Researcher: The binder covers a patch of helices and loops on an actinomycete kinase, where hydrophobic side chains lie among charged ones.

The target sequence is: MTLVVMSGLPGSGKSTVASALARGLGCAVVSVDTVERGLHDAGVDPTQPLGLAAYAVANRVVAVQLALGHSVVADAVNAHPDARRAWLDLAQEHGHEVVVLEVRCSDEALHRGRLESRGHELRVVPWERVQDLRASWTPWPVPTTVIDTTDPLTADEAARIVLAQLTG

The starting minibinder is: METIFQRQYRRTSELLKDVDPKGRARVFDYIWFDGLSTEEAFKKLAENPKAREGMKKALKRLREE

Here is the predicted structure of the unmutated complex.
Amino acid sequence: MTLVVMSGLPGSGKSTVASALARGLGCAVVSVDTVERGLHDAGVDPTQPLGLAAYAVANRVVAVQLALGHSVVADAVNAHPDARRAWLDLAQEHGHEVVVLEVRCSDEALHRGRLESRGHELRVVPWERVQDLRASWTPWPVPTTVIDTTDPLTADEAARIVLAQLTG
Amino acid sequence: METIFQRQYRRTSELLKDVDPKGRARVFDYIWFDGLSTEEAFKKLAENPKAREGMKKALKRLREE
């Protein structure tokens, strides 16, 4: 059973890949953005650290899937080293395999267009912030698989990529 | 045992103890949603004139770590 951890810049197509993969694997997606939206919709005081809270809640929800022996996709930007370490520690604690997918869009104009055409998001991320994130992006402390969304993937293609990493 | 989330909440909150609650929340979001380093997040909030004095103290504490 596998914990699949998504990583990638806003607007890179990360959530689309996560959904396709989850359909192909027959498992759940746990998205940090979904947790944050739920906290916001419930009226949680905006002076609370909702970003940290959303990662902490998502981590606990994923832990339940791992304890049940289910594969699961954790969907987040995962730029911060502690966010990355938290997922890796969780998989190790449950004896699960971990696959990290770094999603990027190598076509810069397409990437910017996707970012700027996103529907109503709880948080608006300007292109300049994405450029800063790219410049400061650090390597994961484990091997990763890169997925480039310049050309879209099907659910079957995404699932095959992950399965190949496990058999590799 | 203290989780990574508990440690980061405690550390970051202590560094920001002179910053109002809304400013502290914004720094946490810069770090966890936007992926800024702690120093980058502090510098970004320091661009806000209302947060500037509190963030000078926070940056001093960070550099003294």

How do they meet?

Modeller: Binder Phe5 in helix 1, with Phe28 and Trp32 in helix 2, gathers around target Leu52. Other contacts reach target Glu36, Asp82, Arg123 and Arg129. All structures and outcomes here are computed, and none has experimental support.

Researcher: Before I order A25K with D29Q, does the pair hurt binding?

Modeller: Yes, predicted binding suffers badly. Binder Ala25 originally rests on target Thr47, and binder Asp29 hydrogen-bonds to the backbone of target Gly51. The variant has no reliable placement, and either change could be responsible.

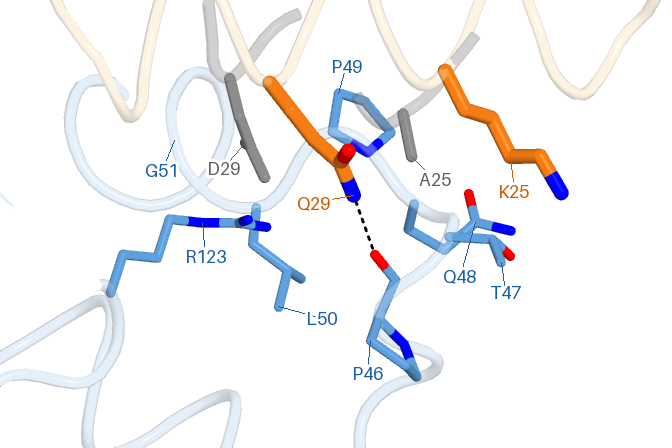
A25K and D29Q near target Thr47, Gly51 and Arg123, with old side chains gray, new ones orange and target residues blue. These views use one predicted model apiece and draw its polar contacts as dashes; the description keeps to bonds found in a majority of the models.

Researcher: Is A25V with I31R bad news for binding?

Modeller: Yes, very bad news in the prediction. Both changes enlarge helix 2 side chains, which originally touch target Thr47 and His80 respectively. Crowding is possible, but the modelled complex is too uncertain to show it.

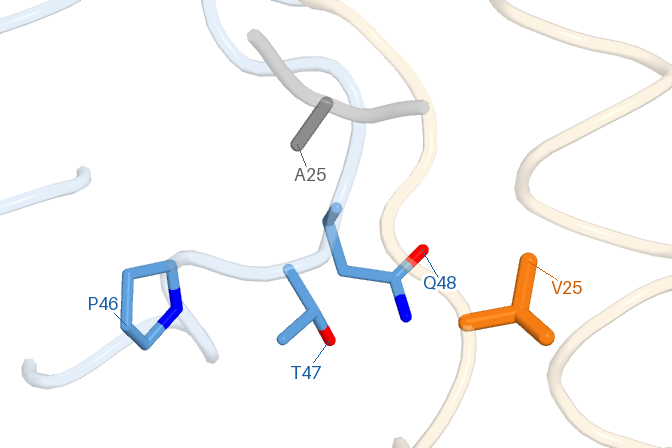
A25V, laid onto the earlier design's pose, near target Pro46, Thr47 and Gln48.

Researcher: Does F28L with F33W compromise recognition of the target?

Modeller: Yes, predicted recognition is compromised. Binder Leu28 still meets target Pro49 and Leu52, while binder Trp33 trades target Leu50 and Gly51 for Asp33. Either the smaller leucine or the bulkier tryptophan may fit less well.

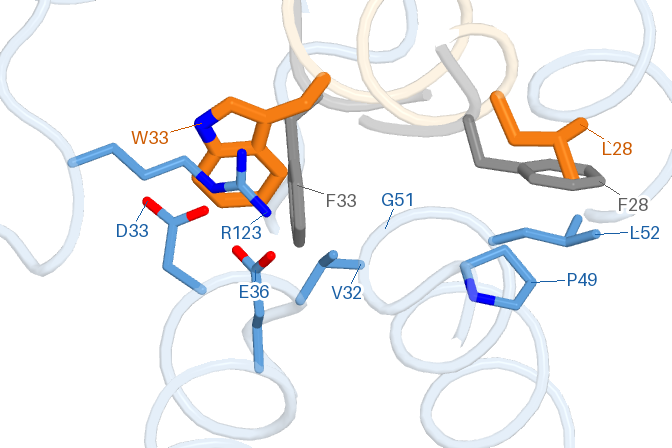
F28L and F33W near target Glu36, Pro49, Leu52 and Arg123.

Researcher: If we introduce F33K alone, should we expect improvement?

Modeller: Yes, improvement is expected. Binder Phe33 holds a nonpolar ring against target Glu36, whereas lysine forms a salt bridge with it. That apparently outweighs the nearby positive charge of target Arg123. The best design so far now carries F33K.

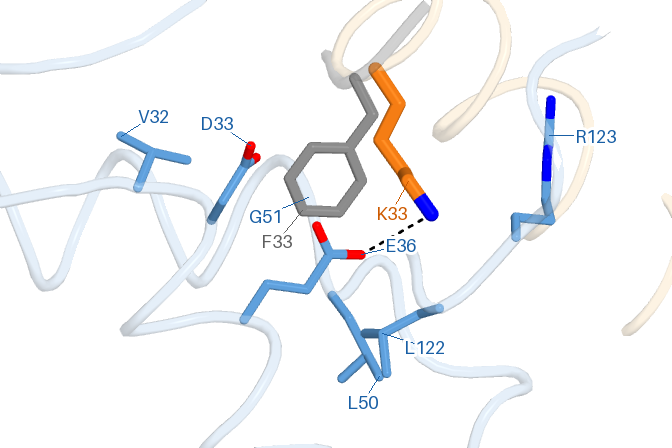
F33K near target Glu36, Gly51 and Arg123.

Researcher: Does adding F28Q with D34P weaken or strengthen the association?

Modeller: It greatly weakens the predicted association, leaving no trustworthy pose. The binder gives up the ring against target Pro49 and Leu52 and the acid paired with target Arg129. Proline may also distort helix 2.

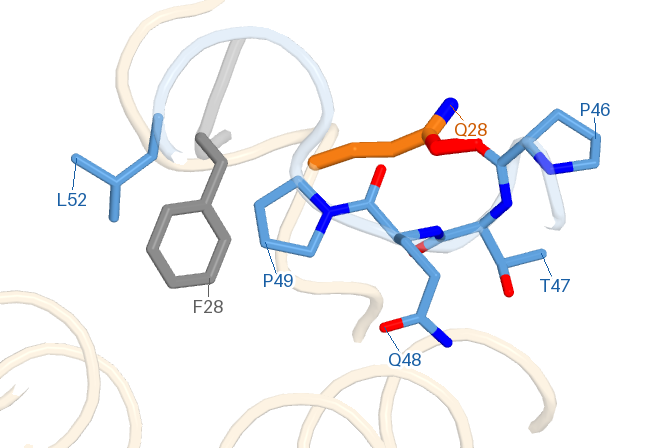
F28Q near target Pro49 and Leu52.

Researcher: Before I order Q8R with K44E, does this step hurt binding?

Modeller: No, it is predicted to be essentially neutral. Binder Arg8 turns a glancing contact with target Asp82 into a salt bridge, and binder Glu44 replaces a like charge near target Arg129 with another bridge. Such pairs may gain little in competition with water. Neither change is kept.

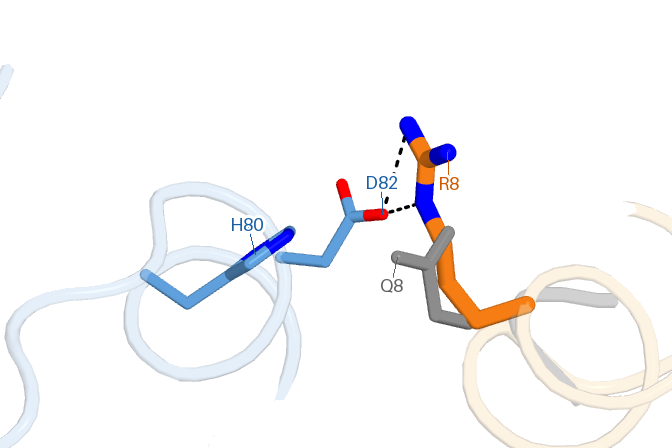
Q8R near target His80 and Asp82.

Researcher: Is F5T with K44E bad news?

Modeller: Yes, predicted binding is far worse. Binder Phe5 spans target Leu52, Tyr55, Ala56, Asn59 and Ala86, but threonine reaches only Ala56. Binder Glu44 forms the same bridge as in the previous step, so the lost ring is the likelier cause.

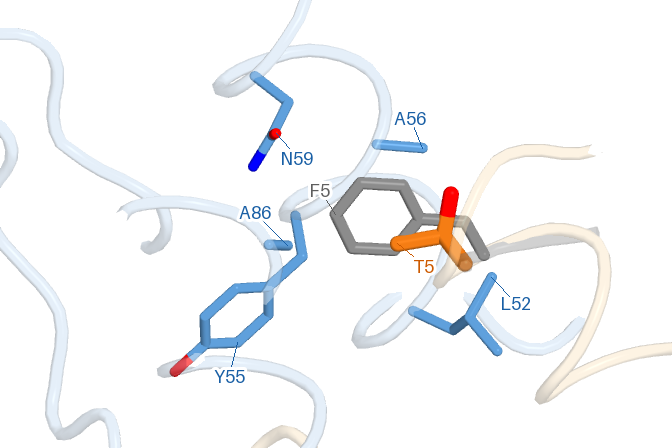
F5T near target Leu52, Tyr55 and Ala56.

Researcher: Does I4N with K44D compromise recognition?

Modeller: Yes, severely, in the prediction. Binder Ile4 lies against target Asp82, Arg85 and Ala86, while asparagine offers just a hydrogen bond to that aspartate's backbone. Lost nonpolar packing probably outweighs the bridge from binder Asp44 to target Arg129.

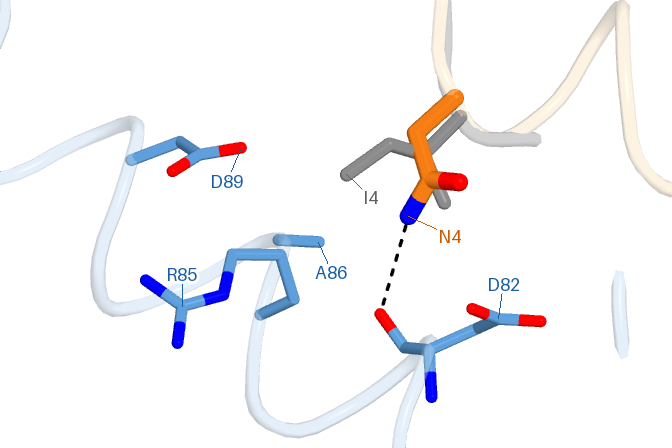
I4N near target Asp82, Arg85 and Ala86.

Researcher: Should we expect I4W with W32F to improve the binder?

Modeller: No, expect a steep decline. Binder Trp4 exchanges target Arg85 for Ala83. Binder Phe32 keeps target Leu52 and gains His80, but loses Tyr55, Asp82 and Ala83. Binder Phe5 also loses contacts, suggesting that the whole hydrophobic cluster is disturbed.

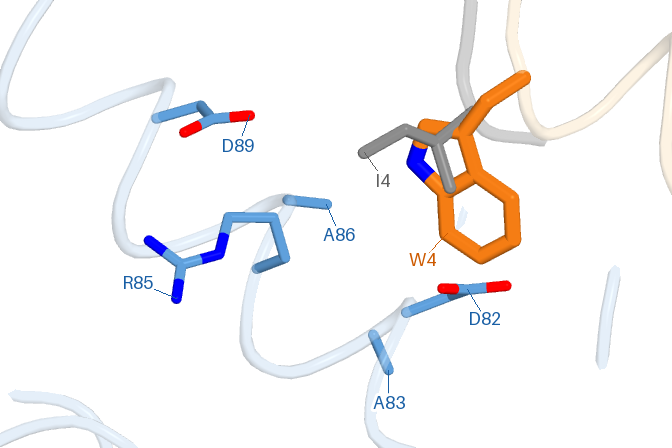
I4W near target Asp82, Ala83 and Ala86.

Researcher: Does I31V weaken or strengthen the association?

Modeller: Neither, as modelled. Valine touches target His80 as isoleucine does, so the extra carbon seems dispensable. The binder retains Ile31.

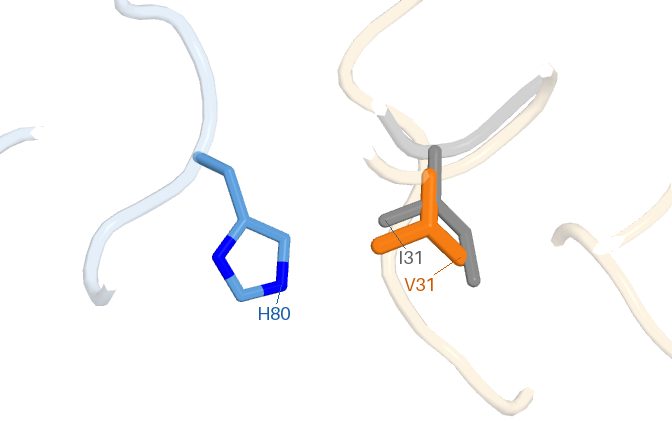
I31V beside target His80.

Researcher: Before I order Q8K with F28S, does the pair hurt binding?

Modeller: Yes, predicted binding suffers. Binder Lys8 gains a salt bridge to target Asp82, but binder Ser28 keeps only target Pro49 and loses Leu52. A small polar group is probably a poor cover for that hydrophobic surface.

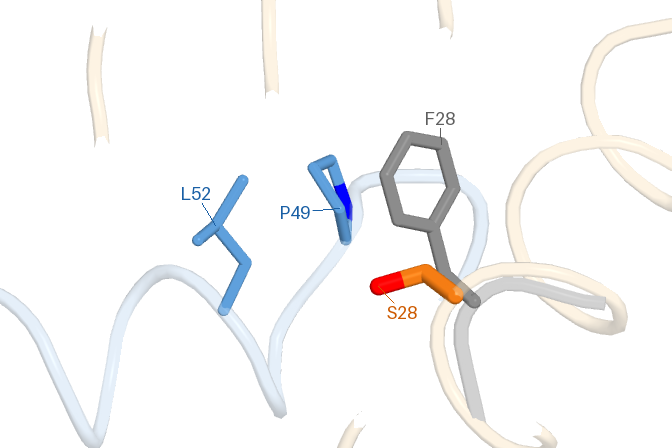
F28S near target Pro49 and Leu52.

Researcher: Is F5A alone bad news?

Modeller: Yes, it is bad news for predicted binding. Alanine merely grazes target Leu52, abandoning Tyr55, Ala56, Asn59 and Ala86. This isolated change shows that binder Phe5 matters, presumably because its ring covers so much surface.

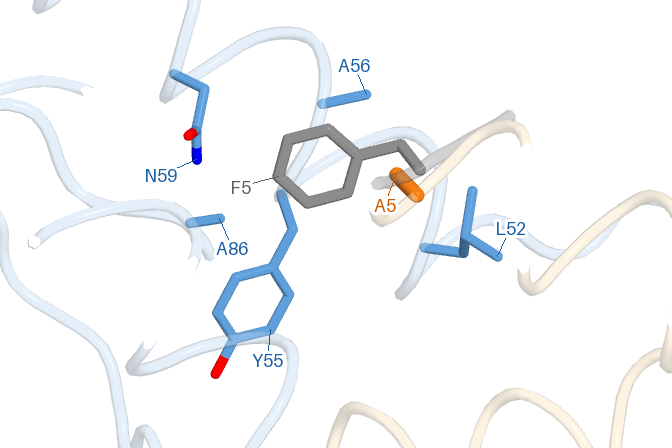
F5A near target Leu52, Tyr55 and Ala86.

Researcher: Does D34Y compromise recognition?

Modeller: No, predicted recognition is about the same. Tyrosine loses the salt bridge to target Arg129 but still lies against it and adds target Val125, perhaps an even trade. The binder keeps Asp34.

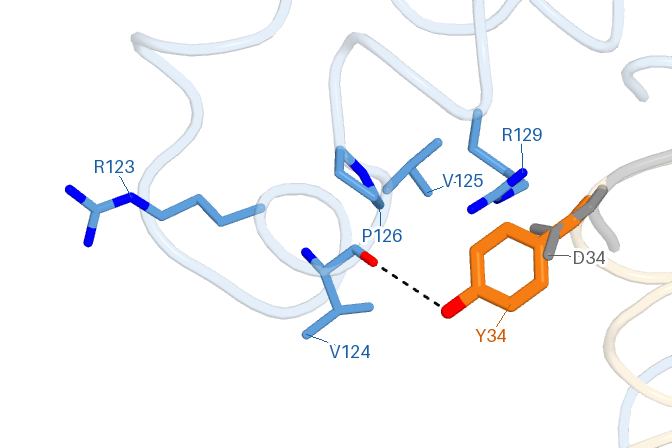
D34Y near target Val125 and Arg129.

Researcher: If we introduce Q8N with K22L, should we expect improvement?

Modeller: Yes, improvement is expected. Binder Leu22 settles against target Thr47, which lysine only brushes. Binder Asn8 keeps a light touch on target Asp82 and adds one on Leu52. Closer packing on the loop may help, but the credit cannot be divided. Both changes join F33K in the best design so far.

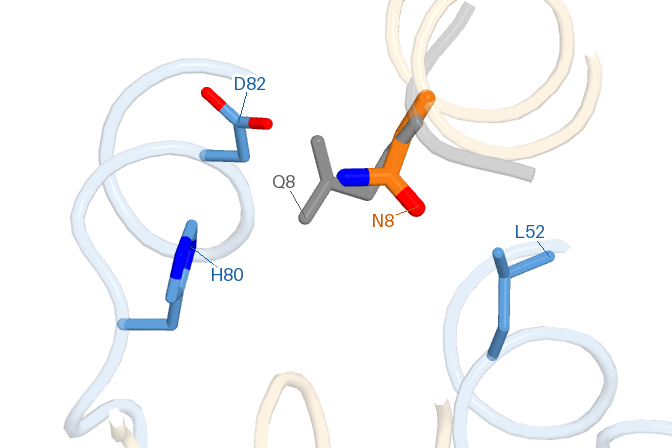
Q8N near target Leu52, His80 and Asp82.

Researcher: Does F5V weaken or strengthen that design's association?

Modeller: It weakens the modelled association. Valine touches target Leu52 and Ala56 but misses Tyr55, Asn59 and Ala86. Hydrophobic character seems insufficient without the ring's reach.

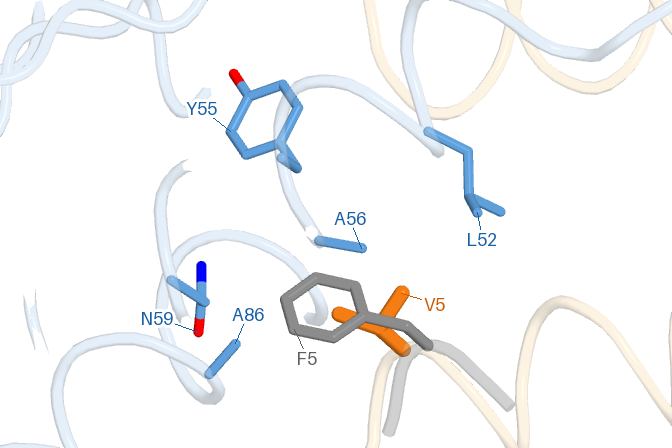
F5V near target Leu52, Tyr55 and Ala56.

Researcher: Before I order I4V with F28I, does this step hurt binding?

Modeller: Yes, computed binding suffers. Binder Val4 keeps target Ala86 but loses Asp82 and Arg85, while binder Ile28 retains target Pro49 and Leu52. The smaller side chains may fill the site less well, despite a new salt bridge from binder Asp29 to target Arg123.

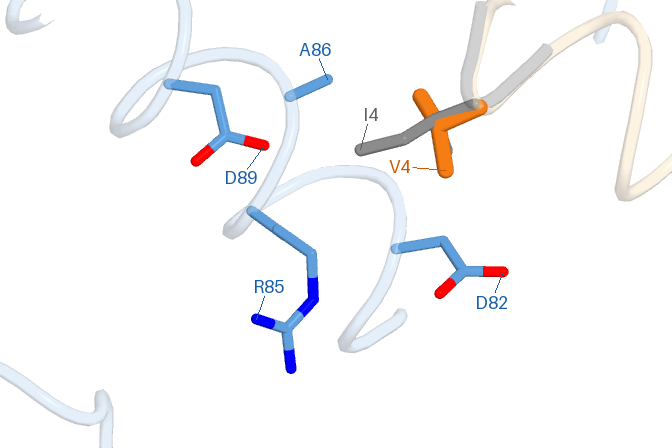
I4V near target Asp82, Arg85 and Ala86.

Researcher: Is I4K with I31K bad news?

Modeller: Yes, predicted binding is worse. Binder Lys4 bridges to target Asp89 but leaves Asp82, and binder Lys31 only skims target His80. The new charge pair apparently fails to repay the lost packing.

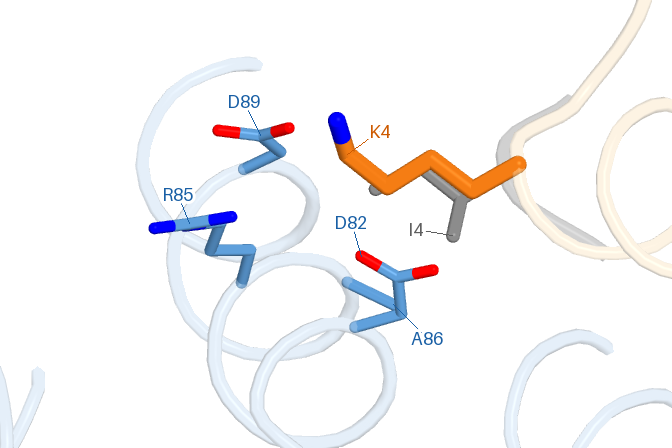
I4K near target Asp82, Arg85 and Asp89.

Researcher: Does A25L with F28L compromise recognition?

Modeller: Yes, predicted recognition falls sharply. Binder Leu25 shifts from target Thr47 to Gln48 and Pro49, and binder Leu28 loses target Pro49. Binder Pro21 and Leu22 also leave target Thr47, so the added bulk may push helix 2 off this loop, though neither change is isolated.

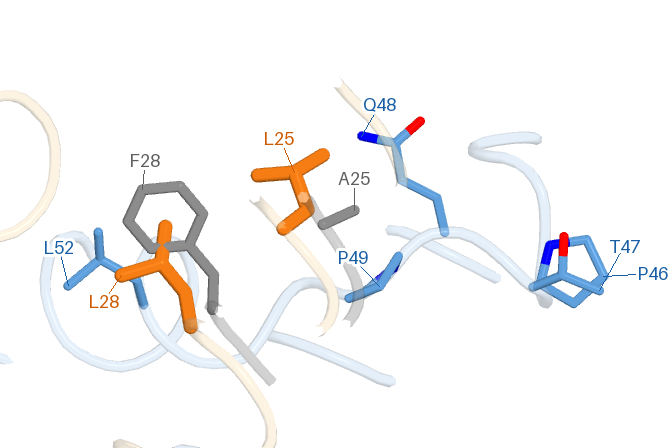
A25L and F28L near target Thr47, Gln48, Pro49 and Leu52.

Researcher: Should we expect E14R with I31M to improve the binder?

Modeller: Yes, improvement is expected, and both changes are kept. Binder position 14 has no steady target contact before or after, and binder Met31 touches target His80 more lightly than isoleucine does. The contacts do not explain the gain.

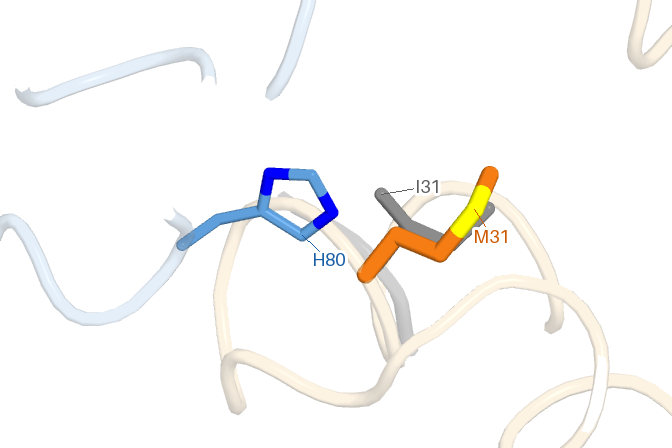
I31M beside target His80.

Researcher: Which design is best overall?

Modeller: The one carrying Q8N, E14R, K22L, I31M and F33K. It is predicted to be far better than the start, with a confidently modelled interface.

Its sequence is: METIFQRNYRRTSRLLKDVDPLGRARVFDYMWKDGLSTEEAFKKLAENPKAREGMKKALKRLREE

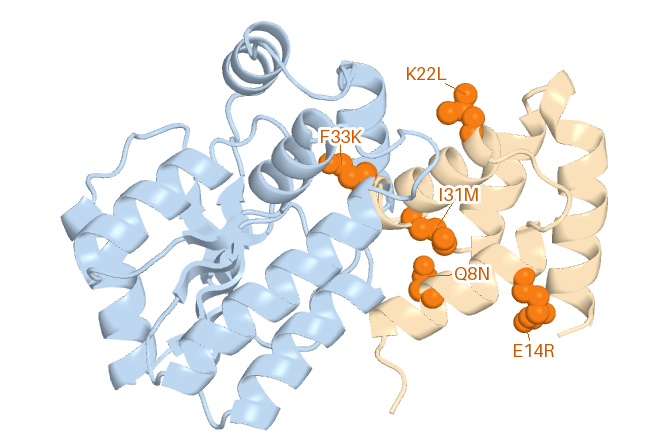
The final complex, with the target pale blue, the binder pale orange and side chains that differ from the start as orange spheres.

Researcher: What does this target want from a binder?

Modeller: The predictions favor a closely fitted hydrophobic core. Binder Phe5 supplies a ring across target Tyr55, Ala56, Asn59 and Ala86, and has the clearest support. Paired changes also argue for binder Ile4 against target Arg85 and Ala86, binder Phe28 on target Pro49 and Leu52, and binder Trp32 across target Leu52, Tyr55 and Ala83.

Around that core, they favor a positive binder Lys33 facing target Glu36, and probably a small binder Ala25 and nonpolar Leu22 at target Thr47. Binder positions 8, 31 and 34 tolerate some variety. They disfavor shrinking the core side chains or making them polar, and suggest avoiding bulk at binder position 25 and proline at 34. Added salt bridges do not rescue the predicted binding of any variant that gives up a core side chain.